Target, a WYL domain-containing protein: MLSYKKLYNVILRAEKGETYNSIKNRYSLGFLEETDLGSKMEIEFQTDSFEILSKQLIEYGSGIEIVQPDELKCITRKHLAQITNHCLNLI

Starting nanobody, numbered sequentially along its chain: EVQLVESGGRLVRTGGSLRLSCAASGSVSRISKIGWFRQAPGKEREVVALIYINIDYDWHADFVKGRFTISRDNAKNTVYLQMNSLKPEDTAVYYCAARFRGGEFSYWGQGTQVTVSS

Computed backbone of the complex, before any changes:
């Protein structure tokens, strides 16, 4: 009935305001801690899927930065490259 | 409990260098982040740099990037702030602060005054 899911810790930096509020709300169930860095908030939370998370993070553009882990950075770069190649092929 | 003691603050000329130290004692194994903050008269306290104990990662505020470097000596339970190319606007009381995982920055040193003359 219940299954065990591997959880991954993620650290993001988000611009204060709308981006931070959206991130905080969207990932509130996995929330661990946050740190006020002045113009940005740093948020640590848990997720069970880097594939899903990376696609969600792309929508924030330059409003977010992935601090950890490097695997999530790599996956997100890959998805962004795929989107870019698709868009360049559109006519 | 955690005790933090800052040292090294003094008067320096513009362009000069200074190294601040923060010695930690007590429940130091529980610290998840330790950092340097500063407060100039009449201004809000602001974070300068952080060191992440468990992931071996550092962060520096944009206004000090390239000039200040946070570092640590685990054998001495001490965190440093190397301050180069100092400017008058760096004049402030500098505080060392620590937090446990899931907590807030609740352990603070007494502060050390840095004054940069033109």
């Amino acid at each position: 009935m219940l299954s065990y899911k591997k959880l991954y810790n993620v650290i993001l930096r988000a611009e204060k305001g709308e981006t931070y509020n959206s991130i905080k709300n969207r990932y509130s169930l996995g929330f661990l801690e946050e740190t006020d860095l002045g113009s940005k908030m740093e948020i640590e939370f848990q997720t069970d899927s880097f594939e899903i998370l990376s696609k969600q993070l792309i929508e924030y553009g330059s409003g977010i930065e992935i601090v950890q882990p490097d695997e999530l950075k790599c996956i997100t770069r890959k998805h962004l490259a795929q989107i870019t190649n698709h868009c360049l092929n559109l006519i | 409990e955690v005790q933090l003691v800052e040292s090294g603050g003094r008067l320096v000329r513009t362009g000069g260098s200074l190294r601040l130290s923060c010695a930690a004692s007590g429940s130091v194994s529980r610290i998840s982040k330790i950092g340097w903050f500063r407060q100039a008269p009449g201004k809000e306290r602001e974070v300068v740099a952080l060191i992440y104990i468990n992931i071996d990662y550092d962060w520096h505020a944009d206004f000090v990037k390239g000039r200040f470097t946070i570092s640590r000596d685990n054998a001495k339970n001490t965190v440093y702030l190397q301050m180069n190319s100092l400017k008058p606007e760096d004049t402030a009381v500098y505080y060392c602060a620590a937090r446990f995982r899931g907590g807030e920055f609740s352990y603070w040193g007494q502060g050390t005054q840095v004054t940069v003359s033109s």

The site lies mostly on the target's strands, where acidic Glu33, Glu42 and Glu44 accompany basic Arg13 and nonpolar Ile11, Leu37 and Val67. Every structure and binding effect here comes from computation, not experiment. Each step mutates the incumbent, the best nanobody so far.

Q: In CDR2, binder Ile55 rests against target Gln68, while binder Asn54 and Glu104 have no steady partners. Does N54R+I55V+E104P bind less or more avidly than the start?

A: More avidly, by prediction, and it becomes the incumbent. Val55 only grazes Gln68, Arg54 and Pro104 stay unengaged, and binder Tyr52 gains packing against target Ile11. That nonpolar contact may help, but no single mutation can be credited.

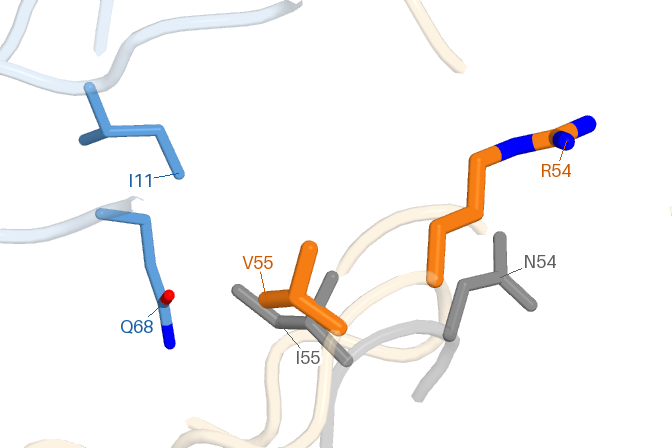
I55V and N54R with target Ile11 and Gln68, showing old side chains gray, new ones orange and target residues blue. Each close-up shows one of several predicted models, with close polar atoms joined by dashes; the description keeps to bonds found in a majority of the models.

Q: In CDR3, Arg101 forms a salt bridge with target Glu44; binder Ile34 and Asp58 make no lasting contact. Good or bad for binding: I34V+D58T+R101A?

A: Very bad, as modelled, and no reliable pose emerges. Alanine cannot keep the bridge, though the other mutations may share the blame.

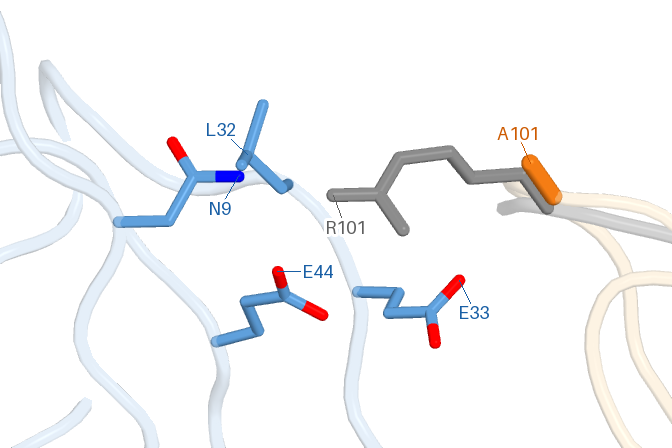
R101A overlaid on the earlier pose, with target Glu33 and Glu44.

Q: Binder Asp56 brushes target Gln68, while Asp58 and Gly103 lack partners. Should D56R+D58T+G103R keep, gain or lose binding?

A: It is expected to lose binding, and its placement is uncertain. The old contacts explain little; the sharp swing toward positive charge might matter.

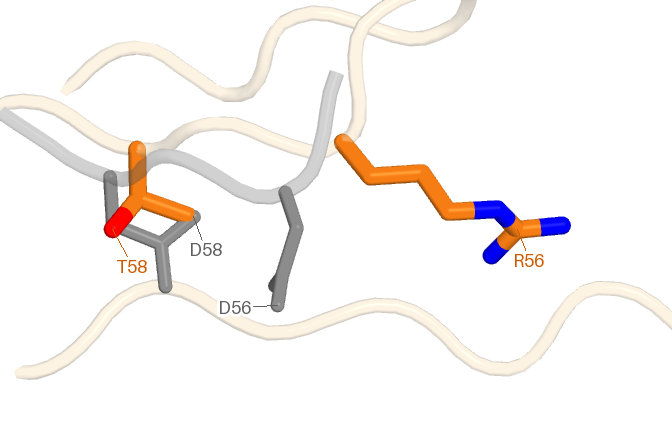
D56R and D58T, with no target residue near enough to draw.

Q: Binder Arg99 hydrogen-bonds to target Thr35 and the Glu34 backbone. Gly102's backbone bonds to target Glu33, which Ser32 skims. Does S32G+R99S+G102A make the binder less sticky?

A: Yes, far less sticky in the prediction, with no dependable pose. Serine probably cannot match arginine's reach, and alanine may restrict the loop's backbone.

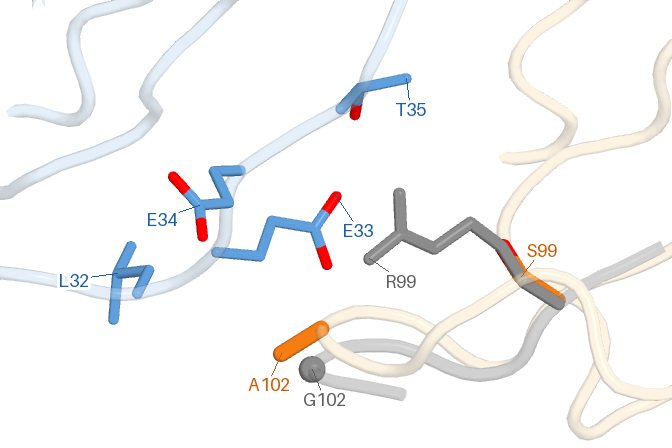
R99S and G102A overlaid on the earlier pose, with target Glu33, Glu34 and Thr35.

Q: In CDR2, Tyr57 hydrogen-bonds to target Arg13 and lies against Val67; binder Asp56 and Arg99 sit as before. How does D56Q+Y57E+R99V affect the thermodynamic favourability of binding?

A: Computed favourability goes down. The binder shifts, with Glu57 against target Gln68, Val99 against Thr35, and Gln56 free. Binder Lys33 and Tyr52 gain polar contacts, but these apparently cannot offset the losses, which include Trp59's packing on target Leu37 and Arg101's salt bridge.

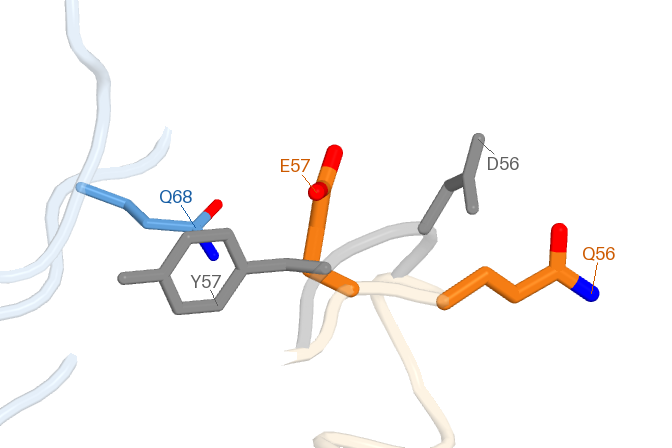
Y57E and D56Q with target Gln68, the old binder overlaid on the new pose.

Q: Binder Leu50 lightly touches target Thr35 and Leu37, while Tyr57 holds Arg13 and Gly102 holds Glu33. Does L50Q+Y57L+G102Y bind less or more avidly?

A: Much less avidly, the model suggests, leaving no trustworthy pose. Leucine lacks tyrosine's hydroxyl, and a ring replacing glycine may crowd CDR3.

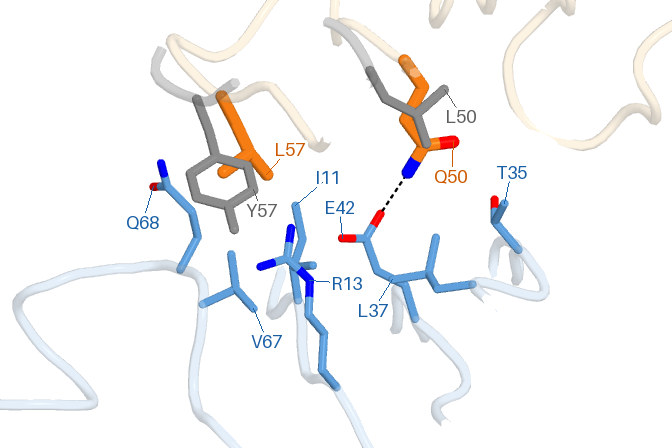
Y57L and L50Q with target Arg13, Thr35, Leu37 and Val67.

Q: Binder Arg54 has no steady partner, whereas Tyr57 and Arg101 engage target Arg13 and Glu44. Is R54G+Y57D+R101A good or bad for binding?

A: It is predicted to be very bad, and the pose is unresolved. Disturbing contacts in both loops together may be too costly.

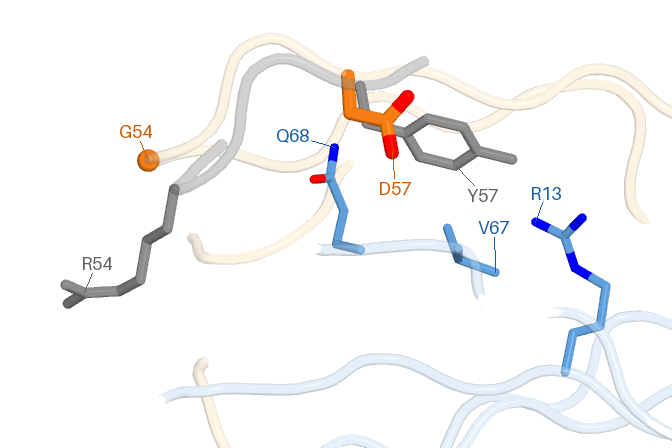
Y57D and R54G overlaid on the earlier pose, with target Arg13, Val67 and Gln68.

Q: In CDR1, Lys33 pairs with target Glu33 and leans on Thr35. Binder Arg101 bridges to Glu44, and Ile53 is unengaged. Should K33V+I53M+R101A keep, gain or lose binding?

A: It is expected to gain binding, and all three mutations carry forward. Val33 and Met53 make no steady contact, and Ala101 grazes target Asn9 and Glu44. The binder shifts: Tyr52 gains a hydrogen bond to target Arg13 and packing on Val67, and Val55 settles against Gln68. Binder Tyr57 and Arg99 lose their former hydrogen bonds. Better seating of CDR2 plausibly outweighs the lost salt bridges, which often contribute little when exposed to water.

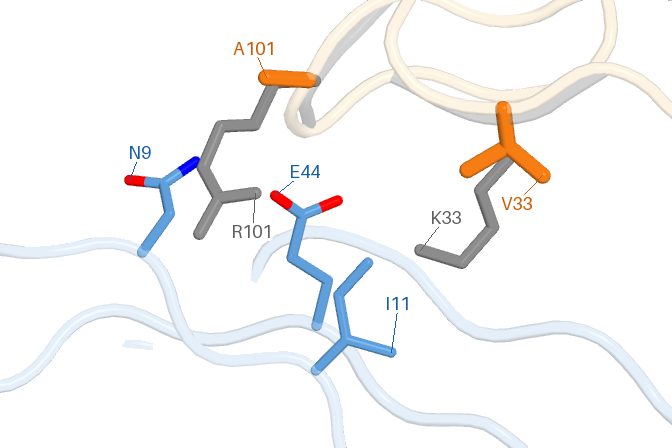
R101A and K33V with target Asn9, Ile11 and Glu44, the old binder overlaid on the new pose.

Q: Binder Trp59 covers target Arg13 and Leu37. Gly102's backbone now bonds to target Glu44, which Ala101 brushes. Does W59L+A101M+G102H make the binder less sticky?

A: Yes, much less sticky, as computed, with no clear pose. Leucine offers less surface than tryptophan, and added CDR3 bulk may disturb the backbone bond.

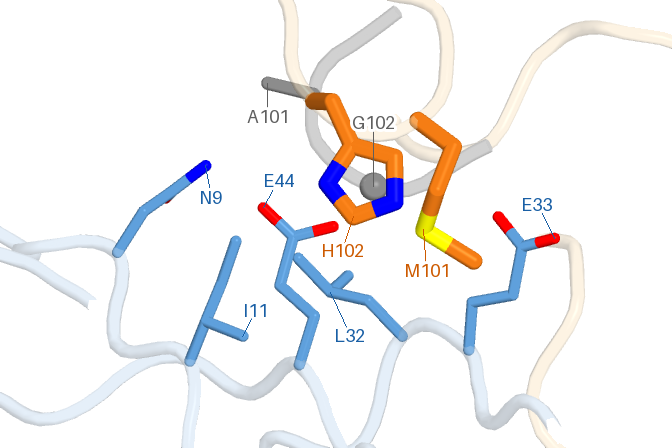
G102H and A101M with target Asn9, Glu33 and Glu44.

Q: Binder Arg54 skims target Gln68, Ala101 skims Asn9 and Glu44, and Phe105 skims Thr35. What does R54S+A101K+F105L do to the favourability of binding?

A: It falls steeply in the prediction, and the binder cannot be placed reliably. Such faint contacts do not explain the loss.

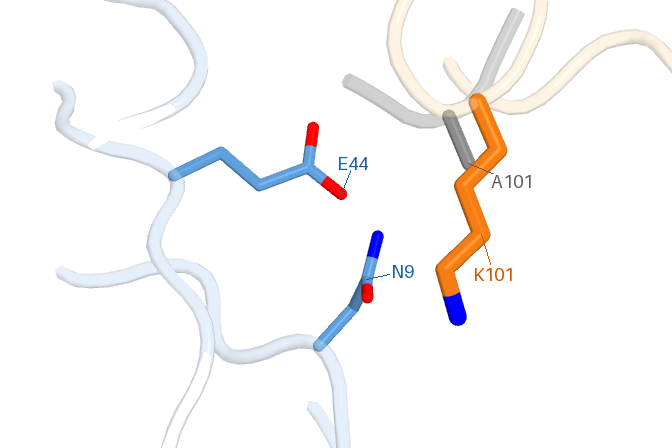
A101K overlaid on the earlier pose, with target Asn9 and Glu44.

Q: Binder Tyr52 hydrogen-bonds to target Arg13 and Glu42 while nestling against Ile11 and Val67. Gly102 bonds to target Glu44, and Phe105 grazes Thr35. Does Y52E+G102Y+F105Y bind less or more avidly?

A: Far less avidly, by prediction, without a settled pose. Glutamate removes the ring and may repel Glu42; losing the glycine could also hurt.

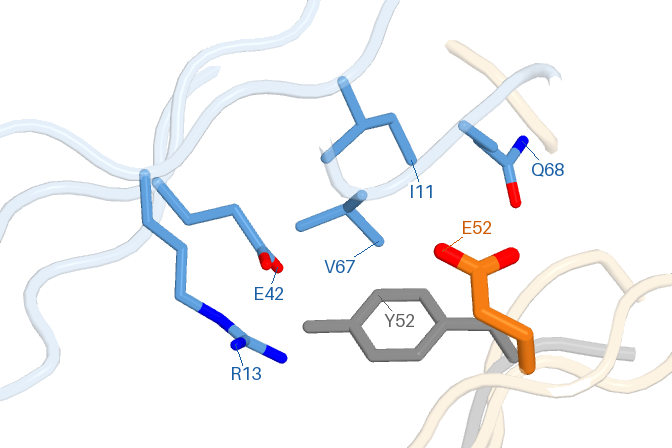
Y52E overlaid on the earlier pose, with target Ile11, Arg13, Glu42 and Val67.

Q: Binder Tyr52 has those same partners, Leu50 brushes target Leu37 and Glu42, and Pro104 brushes Glu33. Good or bad for binding: L50A+Y52M+P104N?

A: Very bad, according to the model, which finds no convincing pose. Methionine can pack but cannot reproduce tyrosine's hydrogen bonds, a likely part of the loss.

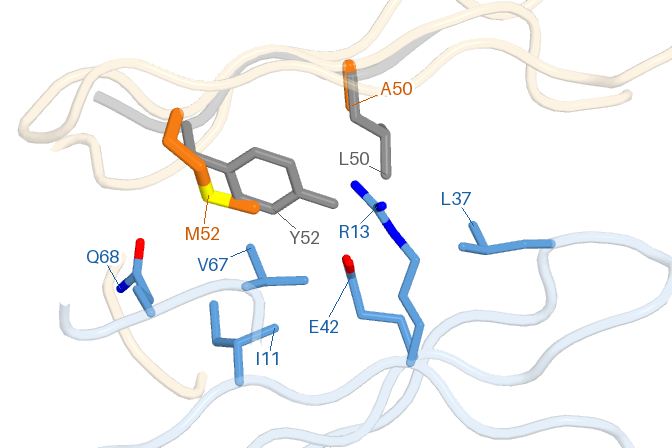
Y52M and L50A overlaid on the earlier pose, with target Arg13, Leu37 and Glu42.

Q: Binder Tyr57 now hydrogen-bonds to target Glu65 and rests on it and Val67. Asp58 grazes target Arg13, and Gly103 grazes Glu33. Should Y57D+D58T+G103R keep, gain or lose binding?

A: A gain is expected, making this the incumbent. Asp57 forms a salt bridge with Arg13, Thr58 and Arg103 keep only light contacts, and Tyr52 loses its packing on target Ile11. The new charge pair may explain the gain. Each mutation appeared in an earlier losing step, so its value seems to depend on its companions and the pose.

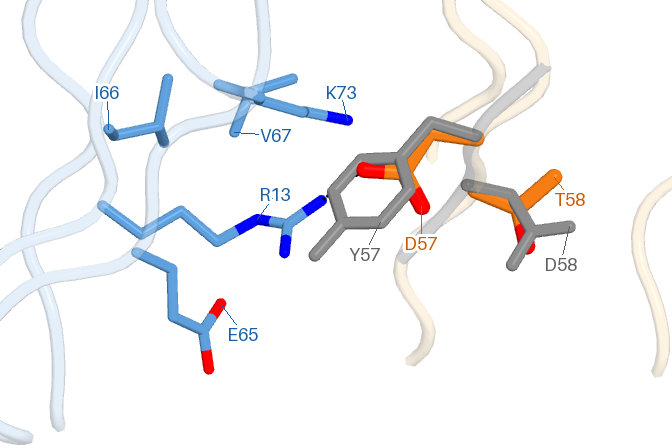
Y57D and D58T with target Arg13, Glu65 and Val67.

Q: Binder Tyr52 still bonds to target Arg13 and Glu42, Thr58 skims Arg13, and Pro104 now lies against Glu33. Does Y52F+T58R+P104G make the binder less sticky?

A: Yes, modelled stickiness drops greatly, and the pose is uncertain. The missing hydroxyl is a plausible cause, but Arg58 might also repel Arg13, and glycine could loosen CDR3.

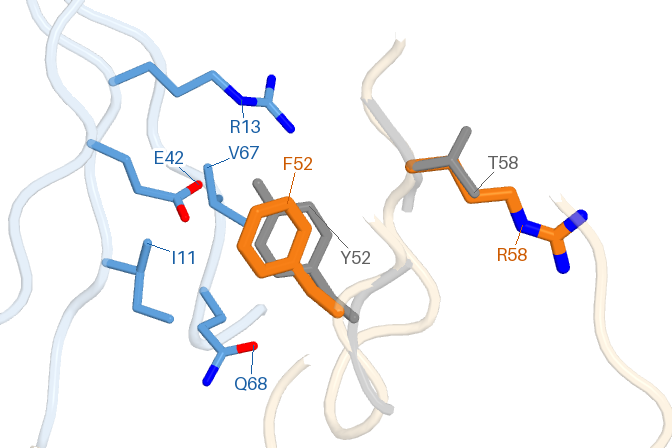
Y52F and T58R overlaid on the earlier pose, with target Arg13 and Glu42.

Q: Binder Arg99 now forms a salt bridge with target Glu44, Arg103 brushes Glu33, and Ile34 has no partner. How does I34M+R99K+R103Q affect the favourability of binding?

A: Predicted favourability goes down sharply, with no dependable pose. Lysine keeps the charge but may miss arginine's reach and bonding geometry; Met34 might also disturb the nanobody's own packing.

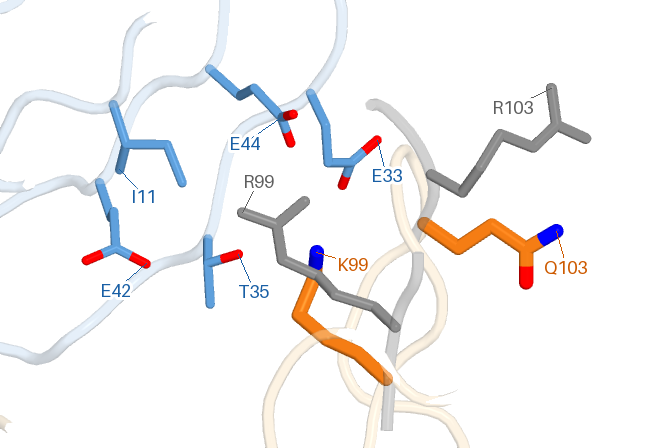
R99K and R103Q with target Glu33, Glu42 and Glu44.

Q: Binder Ala101 grazes target Asn9 and Glu44, Gly102's backbone bonds to Glu44, and Pro104 rests on Glu33. Does A101Y+G102V+P104K bind less or more avidly?

A: Much less avidly, as computed, and its position is unresolved. Larger side chains probably prevent the loop's close approach.

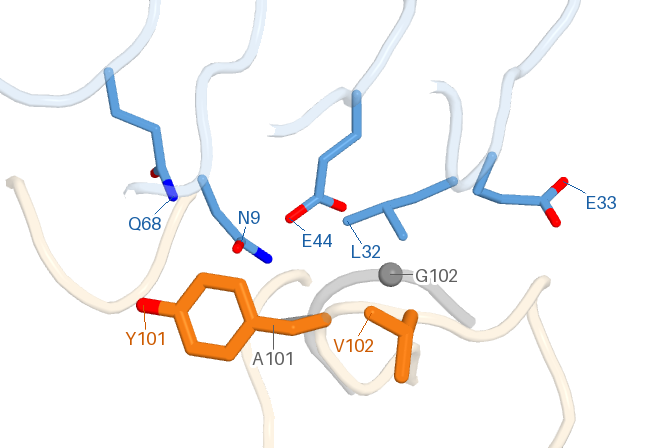
G102V and A101Y overlaid on the earlier pose, with target Asn9, Glu33 and Glu44.

The best design overall combines N54R+I55V+E104P, K33V+I53M+R101A and Y57D+D58T+G103R. It has a confidently modelled interface and is predicted to bind far better than the start.

Final sequence: EVQLVESGGRLVRTGGSLRLSCAASGSVSRISVIGWFRQAPGKEREVVALIYMRVDDTWHADFVKGRFTISRDNAKNTVYLQMNSLKPEDTAVYYCAARFAGRPFSYWGQGTQVTVSS

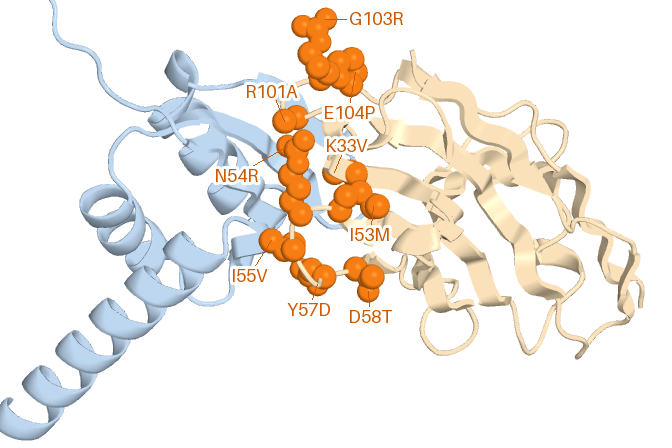
The final complex, target pale blue and binder pale orange, with side chains changed from the start as orange spheres.

The predictions favor a binder that gathers CDR2 around target Arg13. Tyr52 supplies a hydroxyl for Arg13 and Glu42 and a ring for Val67, Asp57 supplies a complementary charge in the final pose, and Trp59 spreads a broad aromatic face over Arg13 and Leu37. Small nonpolar side chains complete the patch, with Val55 on target Gln68 and framework Val47 on Leu37. In CDR3, they favor Arg99 and the Gly102 backbone engaging target Glu44, a small residue at 101 once the binder has shifted, and Pro104 against target Glu33.

They disfavor replacing binder Tyr52, Trp59 or Arg99, even with similar residues, and adding any side chain at 102. Because mutations always come in groups, these preferences are inferences about combinations rather than isolated effects.